# Mutating a helical minibinder against a bacterial nucleotidyltransferase domain

The target is a bacterial protein containing a polymerase beta nucleotidyltransferase domain.

Target sequence: MTDLNKLIEELNSELKKLYPDYNGVYFHGSRLKEKAQDDSDYDLVFIFNREIDWRFEEEIWRIVYNYDLKYNIIIDARIYSTTKIKSPLTPFKESVLSKSKYYAA

Starting design: NKELKKSFVELLKILIARFKSVSDNKEAKEVFNEFFELKREIRENGLGDDEIIKELIKEFKEARKEYIREKRKQQ

Nothing here was measured: all structures and effects on binding are computed predictions.

The 75-residue binder meets the target through helices 2 and 3. Along helix 2, F32 and F36 cover the target's helical stretch from E58 to Y65, while E37 and E44 pair with target R62 and R55. On helix 3, I68 nestles against target D68, L69 and N72 through I74, and R72 forms a salt bridge with target D41.

Each step mutates the best design so far, called the parent.

## Step 1: A28D/R43Q

On helix 2, A28 grazes target Y65 and L69, and R43 rests on target W54. The double mutant underperforms the parent in silico by a wide margin. It cannot be placed confidently on the target, so its contacts are unknown. A carboxylate beside hydrophobic side chains may be costly, as may losing arginine's long reach over tryptophan.

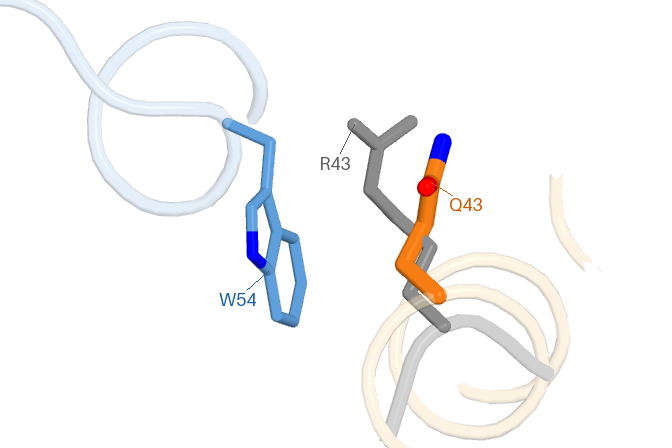
R43Q overlaid on the starting pose near target W54, with the old side chain gray, the new one orange and target residues blue. Here and below, any dashes link polar atoms that lie close in one sampled model; a bond that most other predictions lack is treated as absent in the text.

## Step 2: R69A

R69, on helix 3, only brushes target D39 and I74. Trimming it to alanine gives a design that underperforms in silico. A69 makes no lasting contact, and binder I68 slips off target D68. Even a loosely engaged positive charge may help beside this acidic loop.

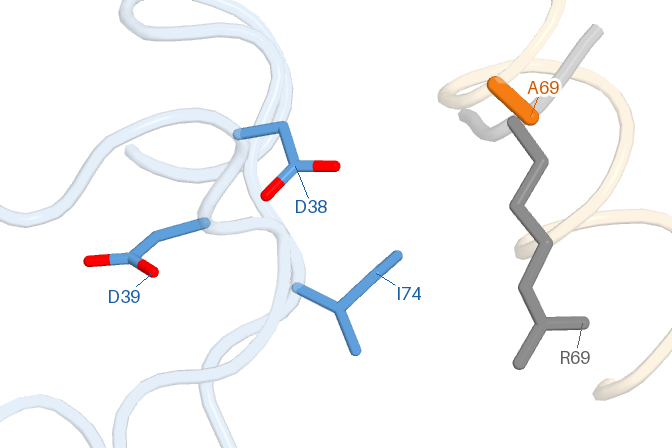
R69A with target D38, D39 and I74.

## Step 3: N25K

N25, on helix 2, leans on target L69. With lysine here, the design performs on a par with the parent in silico and is not kept. K25 retains the packing and adds hydrogen bonds to the target's L69 backbone and N72. Exposed hydrogen bonds compete with water, which may explain why they bring no clear gain.

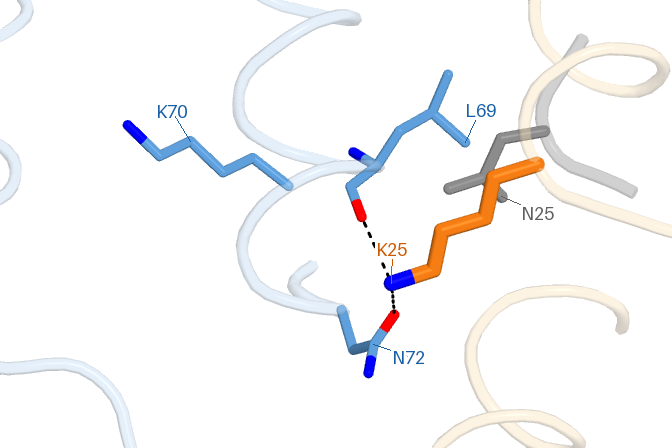
N25K with target L69, K70 and N72.

## Step 4: N25K/E37D

The lysine again replaces N25 beside target L69, now with a shortening of E37, the helix 2 partner of target R62. This pair outperforms the parent in silico and is carried forward.

K25 bonds as before, and D37 keeps the salt bridge. Binder E44 gains packing on target W54, while K29 loses its hydrogen bond to target N66. Since N25K alone changed little, the evidence points to E37D, at least alongside K25. A shorter acid may hold R62 with less flexibility to give up.

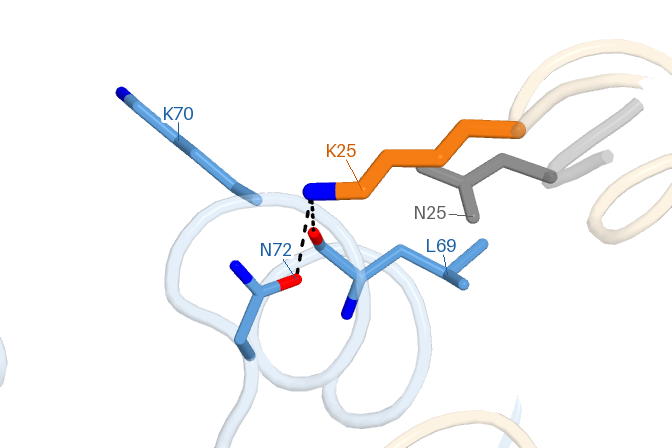
N25K in the double mutant, with target L69, K70 and N72.

## Step 5: K25Q/K65E

K25 bonds to the target's L69 backbone and N72; K65, on helix 3, touches target I74 and pairs with D39. In silico, the mutant underperforms badly. Q25 keeps the backbone bond but misses N72, and E65 keeps only I74. Binder R64 and I68 also let go of target Y65 and L69, respectively. The loosening is widespread and cannot be assigned to either mutation.

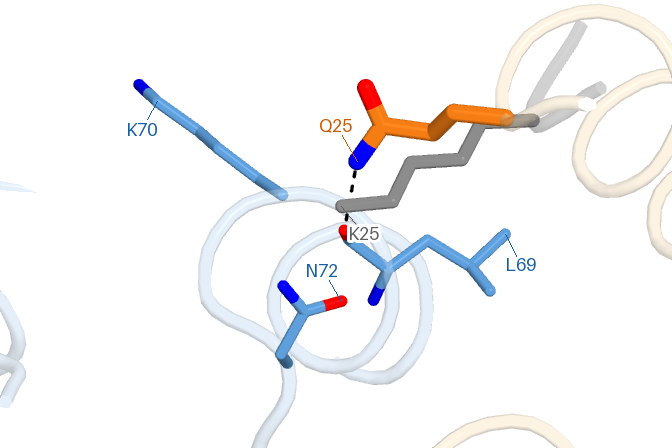
K25Q with target L69, K70 and N72.

## Step 6: K25Y/D37M

These mutations replace K25, at target L69 and N72, and D37, at target R62. The result heavily underperforms in silico. Y25 lies against target L69 and K70 without hydrogen bonding, and M37 finds no stable partner. Hydrophobic bulk seems a poor substitute for the polar links lost at both sites.

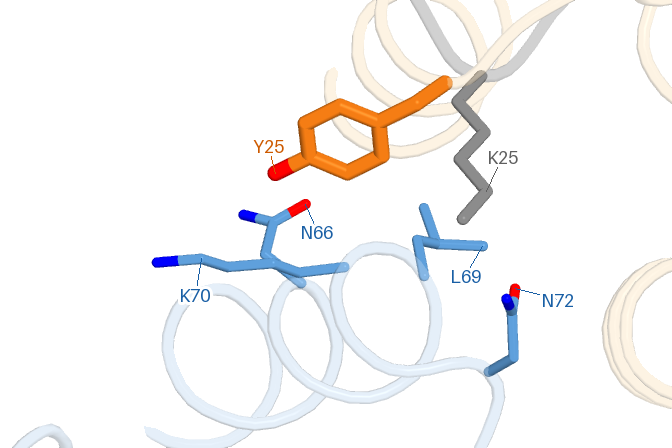
K25Y with target N66, L69, K70 and N72.

## Step 7: K39H/I68Q

K39, on helix 2, forms a salt bridge with target E58, and I68 fills the patch between target D68 and I74. Here the design underperforms sharply in silico. H39 offers E58 a hydrogen bond instead. Q68 bonds to the target backbone at D68 and I73 but no longer packs against L69, N72 or I73. Those bonds probably cannot repay the lost hydrophobic contact and charge pairing.

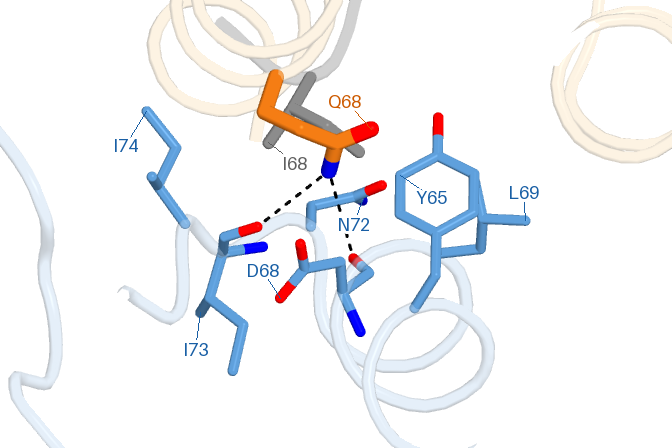
I68Q with target Y65, D68, L69 and N72 through I74.

## Step 8: K25E/R72K

K25 bonds to target L69 and N72, while binder R72 links target D41 and the N72 backbone. The variant underperforms in silico, and the gap is large. E25 retains only packing on L69. K72 shifts to target D38, close to the like-charged R31. Lysine probably cannot reproduce the bridging done by arginine's broad guanidinium group, though E25 may share the blame.

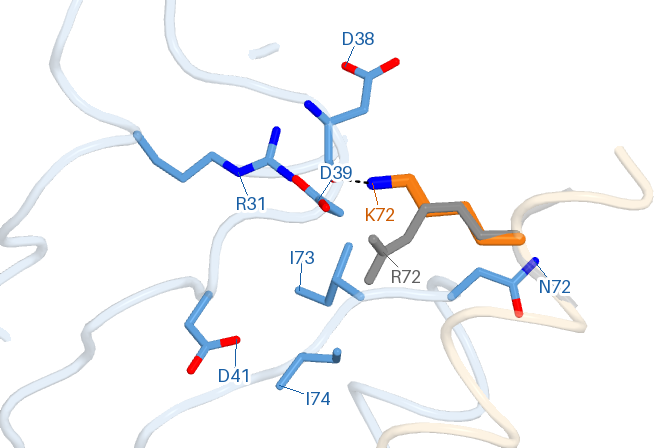
R72K with target R31, D38, D39, D41 and N72 through I74.

## Step 9: E44L/I68V

E44, on helix 2, touches target W54 and pairs with R55; I68 spans target D68 to I74. Together the mutations underperform in silico. L44 keeps W54 but cannot bond to R55. V68, one carbon shorter, holds target N72 through I74 but loses D68 and L69, suggesting that it underfills the site.

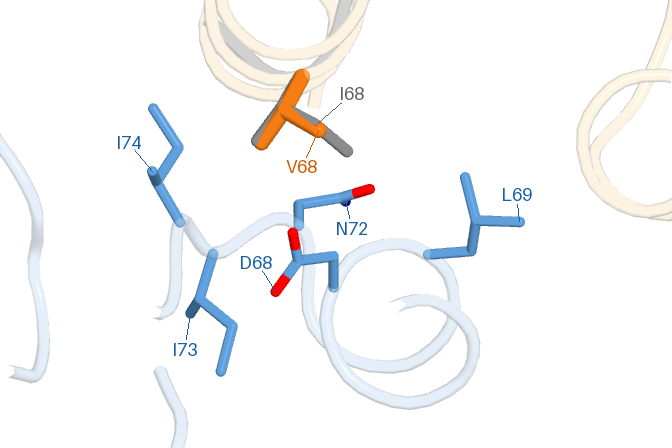
I68V with target D68, L69 and N72 through I74.

## Step 10: F19L

F19 lies on helix 1 and has no persistent contact with the target. The leucine variant outperforms in silico by a wide margin and becomes the parent. L19 also stays off the target, and the new contact is a hydrogen bond from binder N33's backbone to target R62. The contacts hardly explain so large a gain; repacking within the binder may seat helix 2 better.

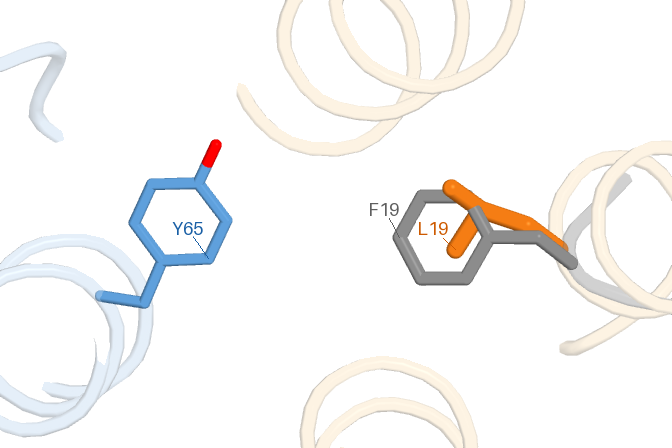
F19L, with target Y65 shown.

## Step 11: R40I/E44S

On helix 2, R40 rests on target W54 but sits near the like-charged R62, and E44 pairs with target R55. The double mutant outperforms the parent in silico, and both mutations stay.

I40 lightly touches target W54, R55, E58 and R62, S44 hydrogen bonds to R55, and binder F35 now reaches target Y65. Removing a positive charge from this arginine-rich area plausibly relieves repulsion while serine preserves a polar link, but neither mutation is tested alone.

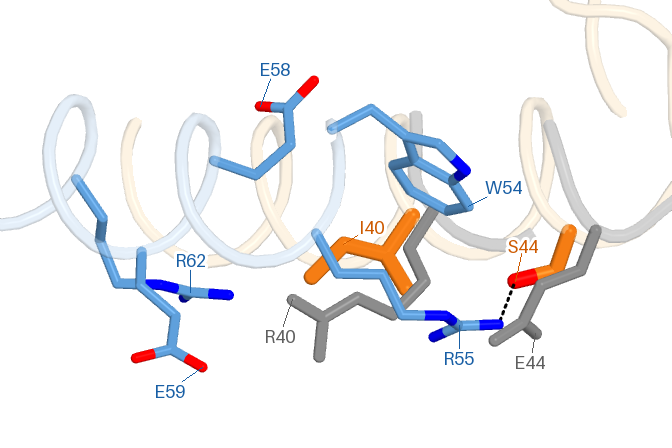
R40I/E44S with target W54, R55, E58, E59 and R62.

## Step 12: F32I/R64F

F32 covers target Y65 and L69. R64, on helix 3, packs and hydrogen bonds with target Y65 and pairs with D68. In silico the variant roughly matches the parent, which is retained. I32 touches only Y65, while F64 spreads over Y65, D68 and L69. The new ring may make up for the lost ring and polar bonds.

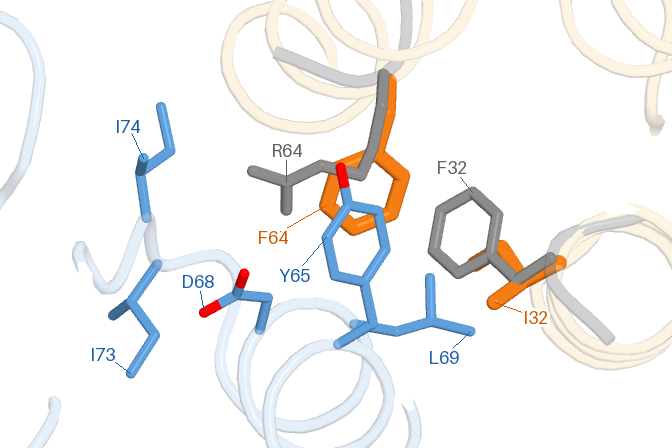
F32I/R64F with target Y65, D68, L69, I73 and I74.

## Step 13: I40V/K65E

I40 skims the target surface from W54 to R62, and K65 contacts target D39 and I74. This combination neither outperforms nor underperforms in silico, so the parent stands. V40 settles against target W54 and E58; E65 keeps I74 but loses the salt bridge. That bridge appears dispensable here, unless valine offsets its loss, so K65E need not have caused the drop in step 5.

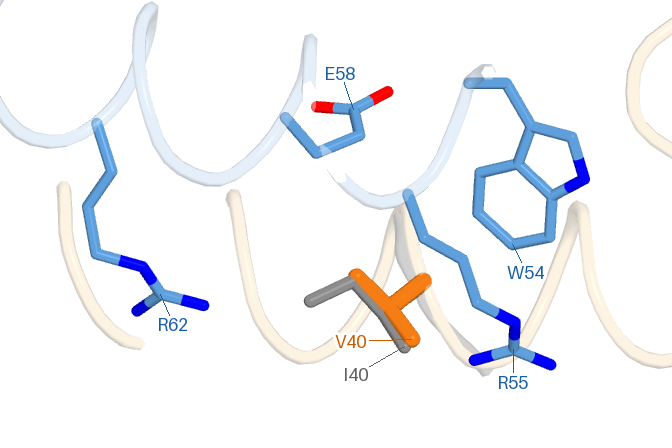
I40V with target W54, R55, E58 and R62.

## Step 14: K25W/R64F

Aromatic residues replace K25, bonded to target L69 and N72, and R64, bonded to target Y65 and D68. The design underperforms in silico. W25 makes only glancing contact with L69, and F64 packs against D68 and L69 but misses Y65. Since R64F was tolerated alongside F32I, the loss of lysine is the likelier cause, although F64 also sits differently here.

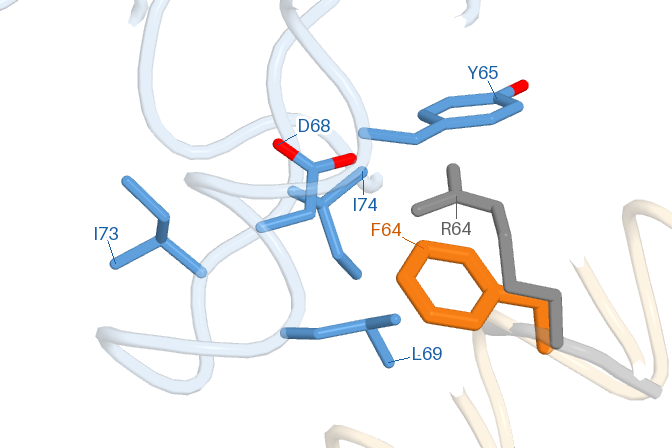
R64F with target Y65, D68, L69, I73 and I74.

## Step 15: N33A/F35L

On helix 2, N33 bonds through its backbone to target R62, and F35 lies against target Y65. The parent outperforms this mutant in silico. A33 merely grazes R62, L35 falls out of contact, and binder F32 and R64 lose interactions with Y65. Alanine has the same backbone groups as asparagine, so the missing bond suggests that the helix has shifted.

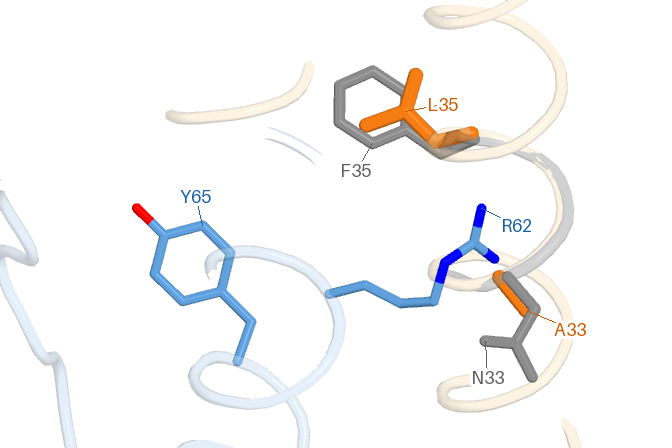
N33A/F35L with target R62 and Y65.

## Step 16: D37K/I40D

D37 pairs with target R62, and I40 sits lightly near target W54, R55 and E58. Adding these charged side chains makes the design underperform severely in silico. K37 scarcely meets R62, whose charge it shares. D40 packs on W54 and pairs with R55, but lies close to the acidic E58. Repulsion at both positions probably outweighs the new salt bridge.

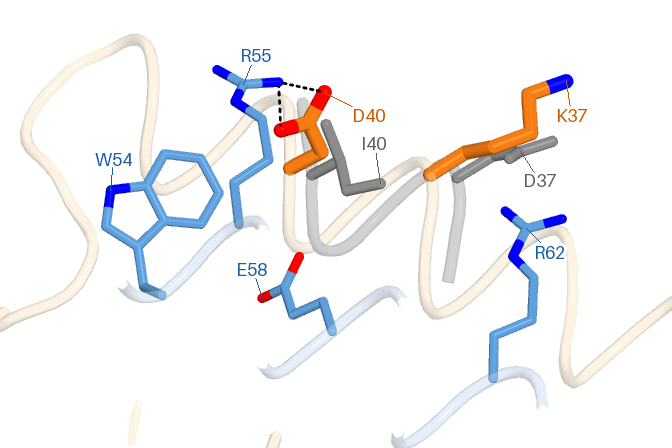
D37K/I40D with target W54, R55, E58 and R62.

## Step 17: R64E

R64 engages target Y65 and D68. With its charge reversed, the design underperforms in silico. E64 still packs on Y65, but loses the hydrogen bond and faces D68 with a like charge. Since neutral phenylalanine was tolerated in step 12, repulsion may matter more than the missing salt bridge.

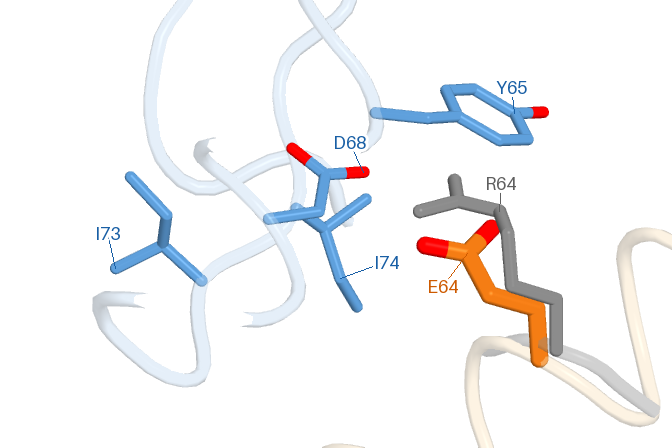
R64E with target Y65, D68, I73 and I74.

## Step 18: Y67P

Y67, within helix 3, lies against target L69. The proline variant underperforms dramatically in silico. P67 only brushes target Y65, and binder A28 and F32 also lose L69. Proline lacks both the ring's reach and the backbone NH that a helix needs, so it probably distorts the surface presented to the target.

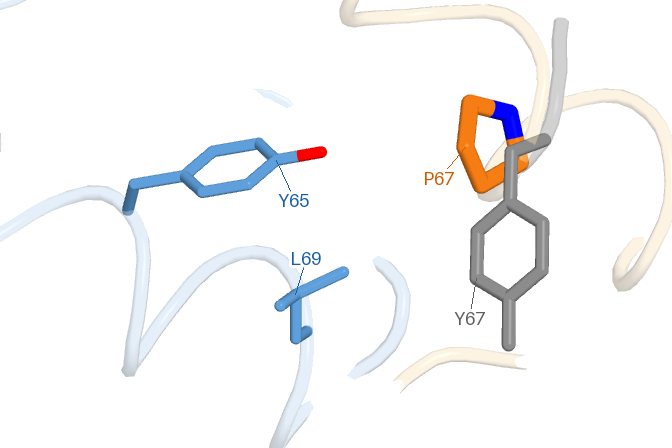
Y67P with target Y65 and L69.

## Step 19: D37G/K71R

D37 holds target R62, while K71, on helix 3, has only slight contact with target N72. This pair underperforms in silico. R71 gains a hydrogen bond to N72, but binder K25 loses its own, and G37 cannot form a salt bridge. One bond to N72 thus replaces another, probably leaving nothing to offset the lost acid and glycine's weakening of the helix.

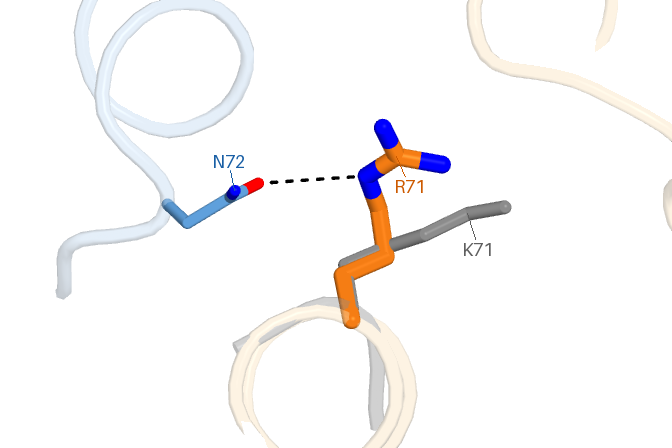
K71R with target N72.

## The resulting design

The best design comes from step 11 and carries F19L/N25K/E37D/R40I/E44S. It far outperforms the starting design in silico, with a confidently predicted interface.

Final sequence: NKELKKSFVELLKILIARLKSVSDKKEAKEVFNEFFDLKIEIRSNGLGDDEIIKELIKEFKEARKEYIREKRKQQ

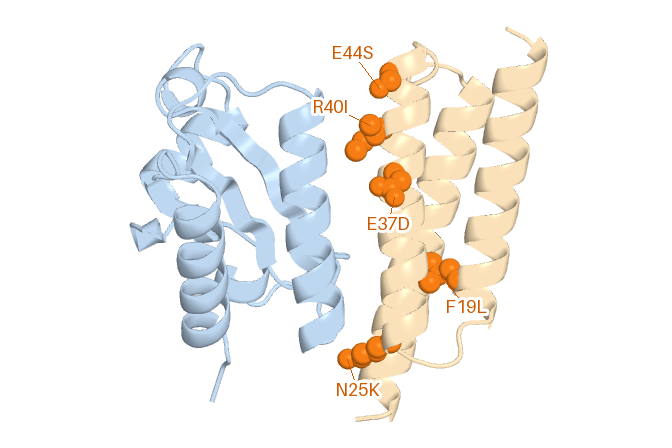
The final complex, with the target pale blue, the binder pale orange and side chains that differ from the start as orange spheres.

## What this target wants from a binder

The predictions favor hydrophobic cover over target W61, Y65, L69 and I74, supplied by binder A28, F32, F35, F36, Y67 and I68. Isoleucine looks preferable to valine or glutamine at 68, though each was tried with a second mutation. Away from the interface, the predictions strongly prefer leucine to phenylalanine at binder position 19.

Around that patch, they favor matched polar partners: binder D37 for target R62, K39 and R43 for target E58, R69 for target D39, and R72 for target D41. Lysine at 25 brings no clear gain alone, but every design that replaces it underperforms in silico. Near target W54 and R55, isoleucine or valine at 40 works with serine at 44. Position 64 takes arginine, or phenylalanine alongside I32, and the charge at 65 appears negotiable.

The predictions disfavor an acid at 64, proline at 67, and designs that remove the acid at 37 or put aspartate at 28 or 40, although the last three were only seen in paired mutations.